Engineer: This site on a DUF3820 family protein from Mesonia mixes oily leucine and isoleucine side chains with charged and amide groups. How does a helical minibinder cover the first kind while accommodating the second?

The target is: MQNNEQLIELAYAKMYFGKYKDWYLSDVPEPYFVWFNKKGFPPGKTGEQMRAVFELKINGLEYLLKEIRQKYPNPKKI

The starting binder is: MTTLERFFALFQEVLRVLFRFRPPFDRLYRRLRRLEREAARNGATAAVQAQIREVERQIRRLRRRENRPVRRFRRRFARLRRQLAAEEAAQ

The two are predicted to dock like this:
């Protein structure tokens, strides 16, 4: 299964609550995710997306999500 | 395969590798949370503080192990990004 759609979806995923509501997950400051990683990410798809973005952030690869946004439109706004 | 297709394939490979590290990280952070709750409830005894420090050391060690493949991925992404930029400039 080609999962480019999952990666594009991750690039456009947004924070749905809290101080950074409506920010792309990739734009949320790393310390905020460090707190969630320590206390627990939400269950389900939201938590999986936040974990994926956190792992990219701490490994210096979050810029790749920004590059995807530059190449593809938001699939939710077609 | 186009360069953009190679970019997505490499990105999926990166996530697969990072996700392989996720279960052991999750176990260590669960232990850390339990120890911190114990310290908050019953006081941060020397024994509890020592256990917290040991879990934090194990987390740091696991991050170092993850960093090796990540450095290789960064180099591969740098090459693909340069190629993409060159292809776009030629259009």
């Amino acid at each position: 299964m080609q999962n480019n759609e999952q990666l594009i979806e991750l690039a456009y995923a947004k924070m749905y609550f809290g101080k950074y509501k409506d920010w792309y997950l990739s734009d949320v400051p790393e310390p905020y995710f460090v707190w969630f990683n320590k206390k627990g990410f939400p269950p389900g798809k939201t938590g999986e997306q936040m974990r994926a973005v956190f792992e990219l952030k701490i490994n210096g690869l979050e810029y790749l999500l920004k590059e995807i946004r530059q190449k593809y439109p938001n699939p939710k706004k077609i | 395969m186009t360069t953009l297709e190679r970019f997505f394939a490499l990105f999926q490979e990166v996530l697969r590798v990072l996700f392989r590290f996720r279960p052991p990280f999750d176990r260590l952070y669960r232990r850390l949370r339990r120890l911190e709750r114990e310290a908050a409830r019953n006081g941060a005894t020397a024994a509890v503080q020592a256990q917290i420090r040991e879990v934090e050391r194990q987390i740091r060690r696991l991050r170092r192990r993850e960093n090796r493949p990540v450095r290789r991925f960064r180099r591969r992404f740098a090459r693909l990004r340069r190629q993409l930029a060159a292809e776009e400039a030629a259009q």

Analyst: Structures and outcomes here all come from a prediction model, not from measurement. The binder's first helix lays F7, F8, F11 and L15 over a patch that includes target L7, L56, L64 and I68. Its second helix runs past target N59, Y63, E67 and K71.

Engineer: What does V70→G do in the binder's second helix?

Analyst: It comes out far behind the starting design in the prediction. Valine rests against target N59, whereas the glycine design has no reliable pose. Glycine removes that side chain and tends to loosen helices, and either could matter.

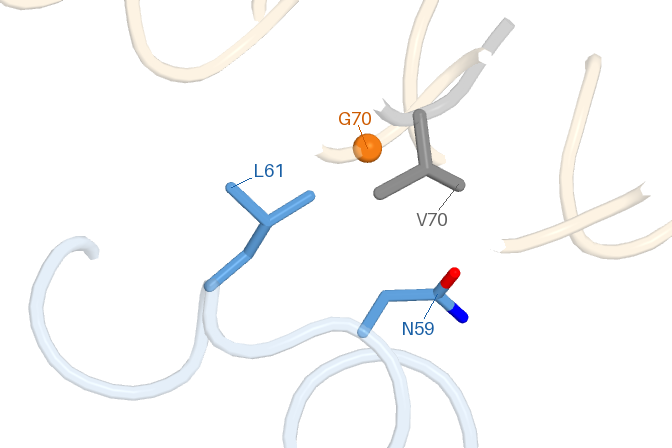
V70→G beside target N59 and L61, with the old side chain gray, the new one orange and target residues blue. The close-ups each come from a single predicted structure, whose polar contacts are dashed; only those that persist from model to model count as bonds in the text.

Engineer: And E36→Q, in the first helix?

Analyst: The prediction puts it about level, so it is not kept. Glutamate only grazes target K38 and K39, and glutamine makes no lasting contact. Binder R22 and D26 also lose touch with target R51, at no evident cost.

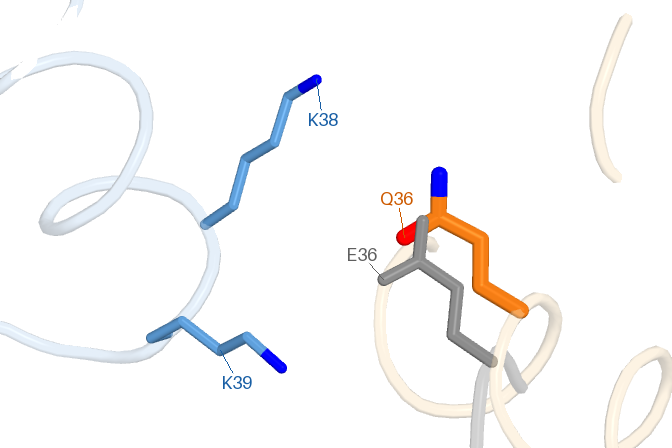
E36→Q near target K38 and K39.

Engineer: How about L18→K with R74→L, one in each helix?

Analyst: That pair falls far behind in the prediction. Binder L18 lay against target E55, and R74 hydrogen-bonded to the backbone of target N59, which a leucine side chain cannot do. The model finds no dependable pose, and the edits cannot be judged separately.

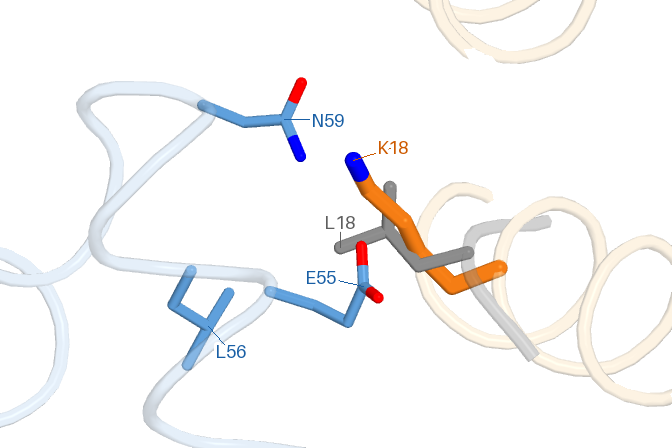
L18→K laid onto the earlier pose, with target E55, L56 and N59.

Engineer: What happens with F11→L in the first helix?

Analyst: The predicted result is about even, and F11 stays. Its ring reaches target L7, L56, L64, L65 and I68, while leucine reaches only L7. The contacts do not explain why losing so much costs so little.

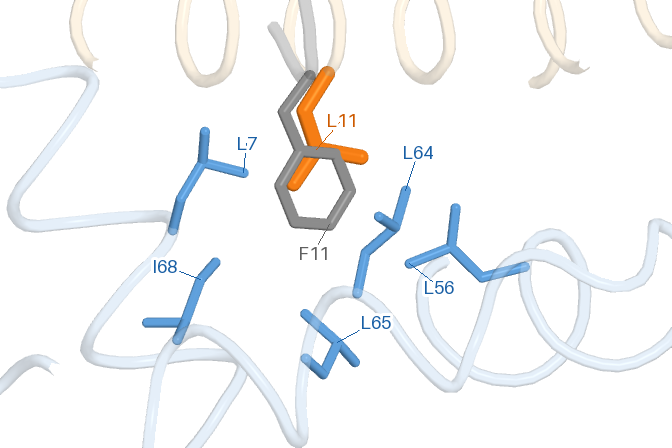
F11→L among target L7, L56, L64, L65 and I68.

Engineer: What about E5→D in the first helix with F77→L in the second?

Analyst: This design comes out behind in the prediction. Neither acid at binder position 5 holds a target contact, and both residues at 77 touch target L64. Leucine may cover it less well, or aspartate may weaken the helix.

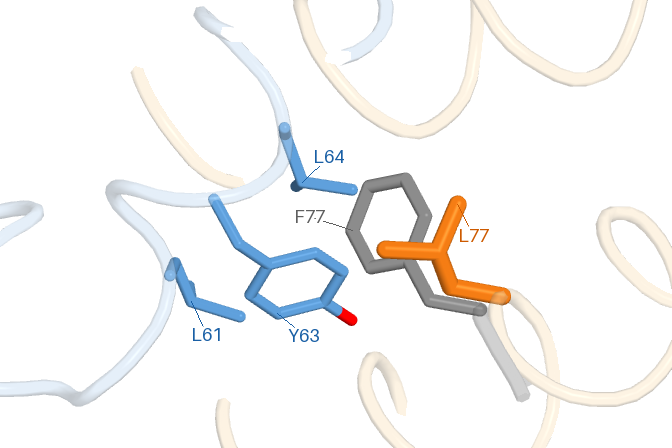
F77→L beside target L61, Y63 and L64.

Engineer: And F77→V with E88→F, both in the second helix?

Analyst: The prediction leaves it far behind. Valine keeps target L64 and adds Y63, and binder F73 and R74 gain contacts nearby. Phenylalanine at 88, however, merely leans on target K71, where glutamate formed a salt bridge. Losing that bridge or the ring at 77 may outweigh the extra contacts.

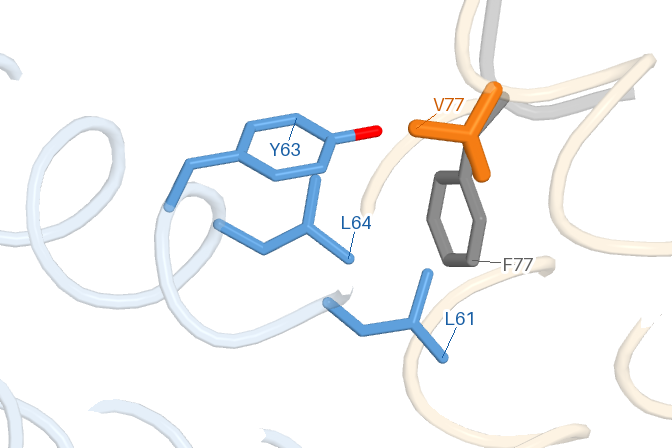
F77→V beside target L61, Y63 and L64.

Engineer: How does V14→K in the first helix fare with R74→M?

Analyst: Far behind in the prediction, with no trustworthy pose. Binder V14 brushed target L56 and L61, oily surroundings for a charge, and methionine cannot supply arginine's hydrogen bond to the target N59 backbone. Both are plausible causes.

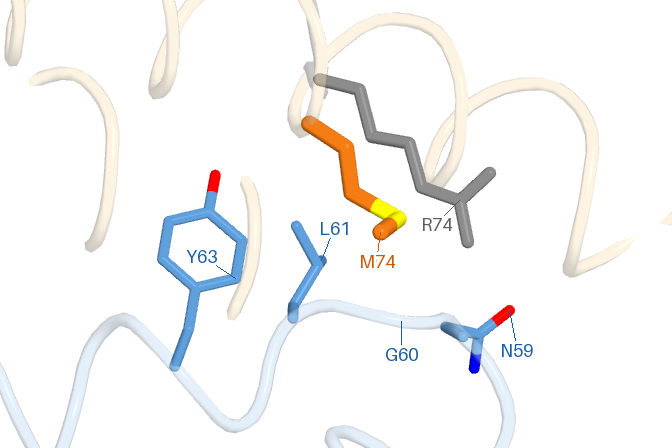
R74→M laid onto the earlier pose, with target N59, G60, L61 and Y63.

Engineer: What does R22→M do in the first helix?

Analyst: It draws about level in the prediction and is not carried forward. Methionine still lies against target R51, without arginine's like charge. That apparent repulsion therefore seems to cost little.

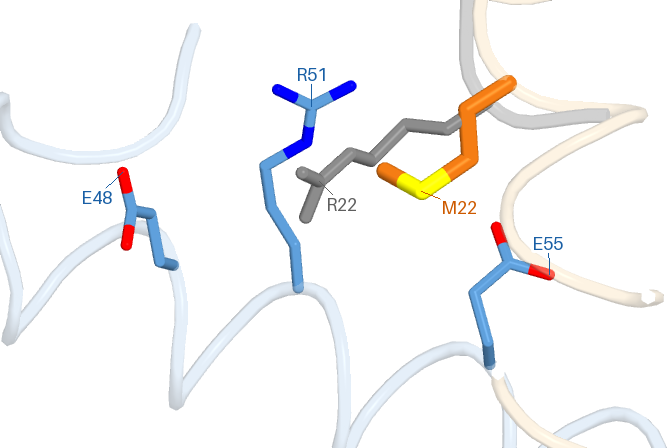
R22→M near target E48, R51 and E55.

Engineer: And F7→S with R33→Q, both in the first helix?

Analyst: Together they land far behind in the prediction. Binder F7 covered target L64 and I68, and R33 lay along target K38 and K39. Afterwards the pose is uncertain. A small polar serine would leave oily surface uncovered, but glutamine may contribute too.

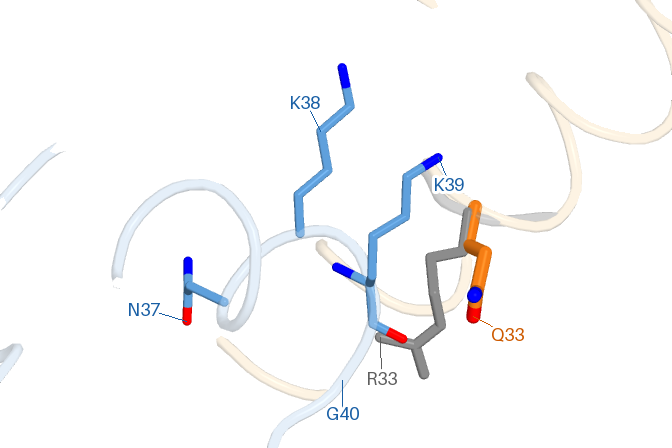
R33→Q laid onto the earlier pose, with target N37, K38, K39 and G40.

Engineer: What about L18→F in the first helix?

Analyst: It comes out ahead in the prediction and becomes the best design so far. Leucine touched only target E55, while the ring spans E55, L56 and N59. Binder V14 and R74 gain target L61, although binder L15 loses target L56 and F19 loses target A52. The broader side chain probably fits this stretch of target helix better.

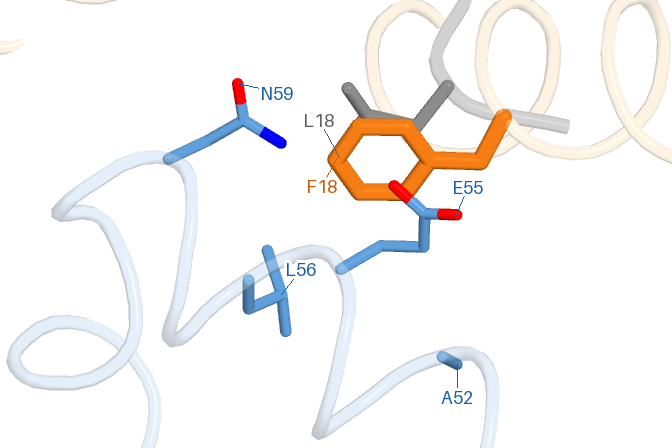
L18→F against target A52, E55, L56 and N59.

Engineer: With F18 in place, how does Y29→R fare in the same helix?

Analyst: In the prediction it drops far behind the best design so far. Tyrosine both rested on target N37 and hydrogen-bonded to it, and with arginine no convincing pose emerges. A flexible positive side chain may be a poor substitute near the target's lysines.

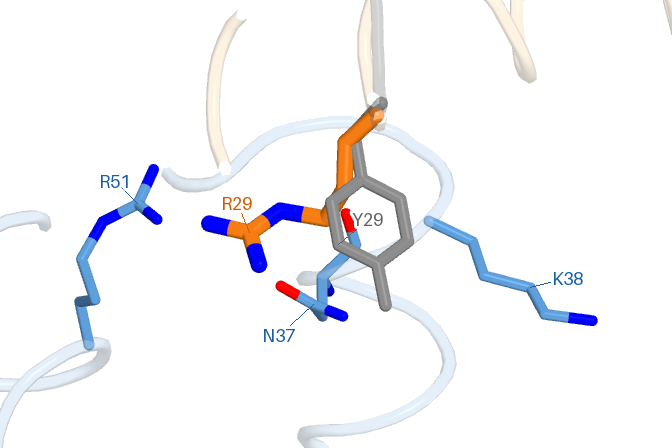
Y29→R laid onto the earlier pose, with target N37, K38 and R51.

Engineer: And F18→R with E66→D in the second helix?

Analyst: That design is far behind in the prediction. Arginine keeps none of the ring's contacts, and aspartate makes no stable contact where glutamate sat near the like-charged target E55. The binder shifts: its L15 and F19 find new contacts, while R22 and D26 leave target R51. Losing the ring is a likely cause, though it is not isolated.

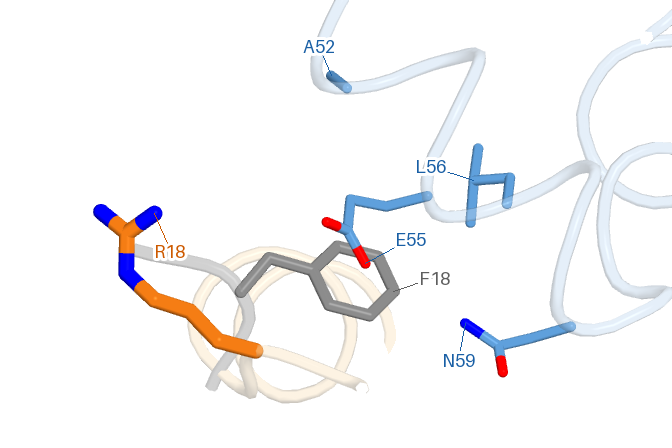
F18→R near target A52, E55, L56 and N59.

Engineer: What of R6→W with F18→K, both in the first helix?

Analyst: Their predicted standing is far behind, without a settled pose. Binder R6 had no regular target contact, while F18 covered target E55, L56 and N59. Every design with a positive charge at 18 has fared badly despite the nearby acid, though always alongside another edit.

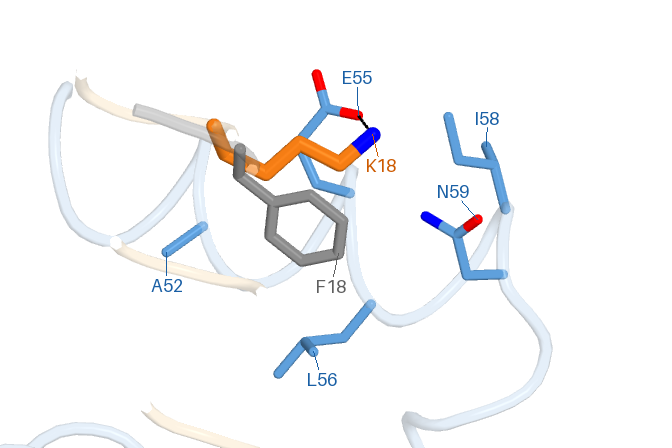
F18→K near target A52, E55, L56, I58 and N59.

Engineer: How about F8→M in the first helix with R74→K in the second?

Analyst: The prediction places this pair ahead, and both edits join the best design so far. Methionine keeps target N4, L7, I68 and Y72 but gives up I8. Lysine touches target L61, as arginine did, and restores the hydrogen bond to the target N59 backbone, absent from the preceding best. Binder L4 gains target K71, and V14 loses target L61. Flexible methionine or the renewed bond could explain the gain.

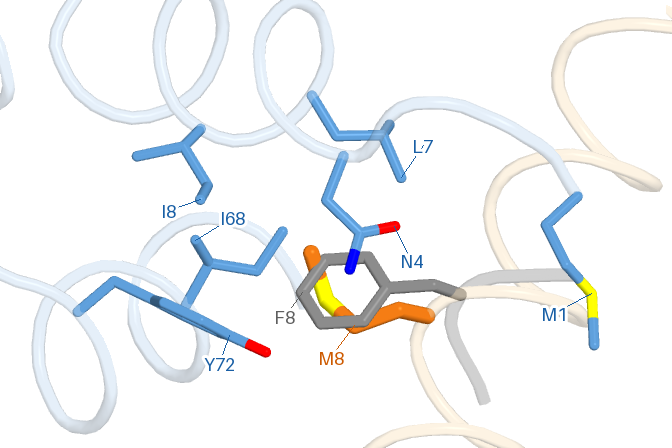
F8→M among target N4, L7, I8, I68 and Y72.

Engineer: What does R22→E do to that design?

Analyst: It comes out far behind in the prediction. Glutamate stays against target R51 and turns a like-charge pairing into a salt bridge, while binder L4 loses target K71. These contacts do not account for so large a drop. Since methionine was tolerated earlier, the trouble may be the negative charge, one turn from binder D26.

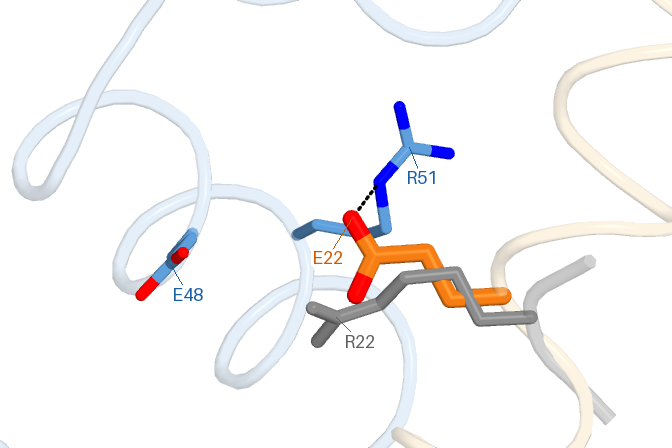
R22→E near target E48 and R51.

Engineer: And R81→V in the second helix?

Analyst: This edit moves ahead in the prediction and is kept in the best design so far. Arginine lay on target Y63 and formed a salt bridge with target E67, whereas valine simply touches E67. Binder F7 gains contact with target E67 and I68. The shorter side chain may let the binder settle closer, which could be worth more than the bridge.

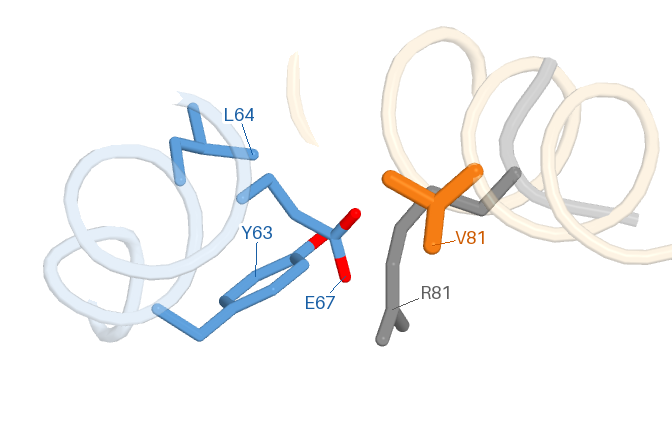
R81→V beside target Y63, L64 and E67.

Engineer: What happens with K74→M?

Analyst: The prediction has it behind. Methionine preserves the contact with target L61 but loses the hydrogen bond to the target N59 backbone. As a lone edit, it suggests that lysine's charged, hydrogen-donating tip matters here.

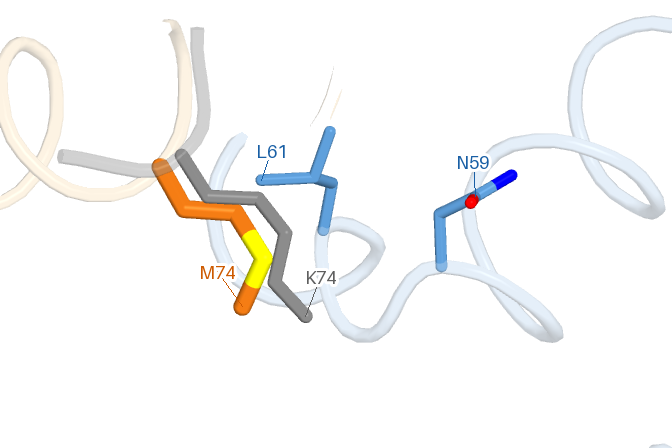
K74→M beside target N59 and L61.

Engineer: And E5→K with E66→D?

Analyst: They come out far behind in the prediction, with no credible pose. Binder E5 had no persistent contact and E66 merely sat near target E55, so the contacts offer little explanation. Aspartate's weaker preference for helices is one possibility.

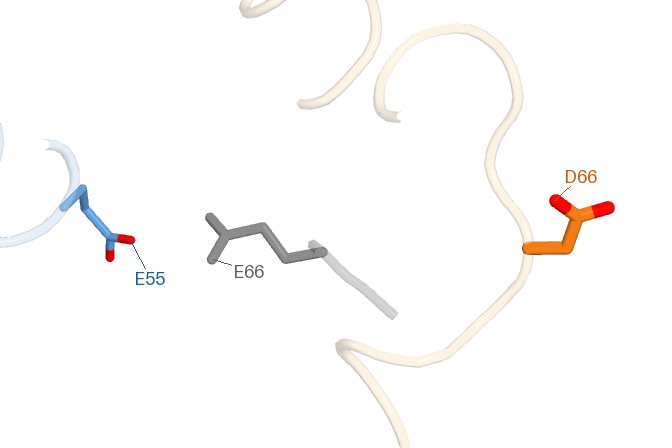
E66→D laid onto the earlier pose, with target E55.

Engineer: Which design is best overall?

Analyst: The one carrying F8→M, L18→F, R74→K and R81→V. It comes out far ahead of the start, and its predicted interface is confident.

Its sequence is: MTTLERFMALFQEVLRVFFRFRPPFDRLYRRLRRLEREAARNGATAAVQAQIREVERQIRRLRRRENRPVRRFKRRFARLVRQLAAEEAAQ

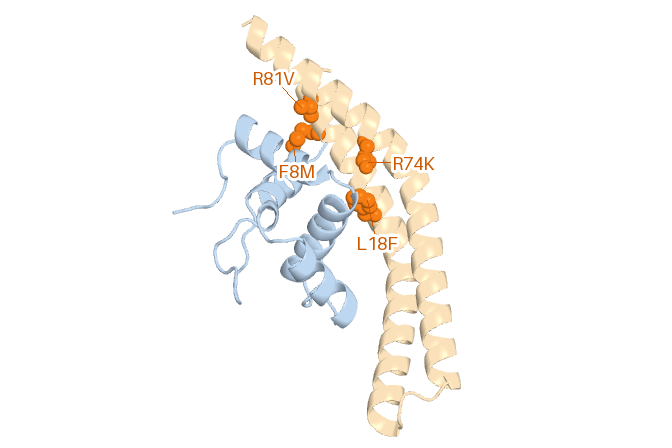
The final complex, with the target pale blue, the binder pale orange and side chains that differ from the start as orange spheres.

Engineer: So what does this target want from a binder?

Analyst: The predictions favor nonpolar cover over target L7, L56, L64 and I68, supplied by binder F7, M8, F11 and F77, although leucine is tolerated at 11. They favor an aromatic ring at binder 18 across target E55, L56 and N59, and tyrosine at binder 29 against target N37. On the second helix, they favor valine over glycine at 70, a donor such as lysine at 74 for the target N59 backbone, and compact valine at 81. The best design also retains salt bridges from binder D26 to target R51 and from binder E88 to target K71.

They argue against glutamate at binder 22, arginine at 29 and a purely nonpolar side chain at 74. Paired edits cast less certain doubt on serine at 7, positive charges at 14 or 18, smaller residues at 77 and aspartate at 66. A salt bridge alone is a poor guide here: gaining one accompanies a large predicted loss, and giving one up accompanies a gain.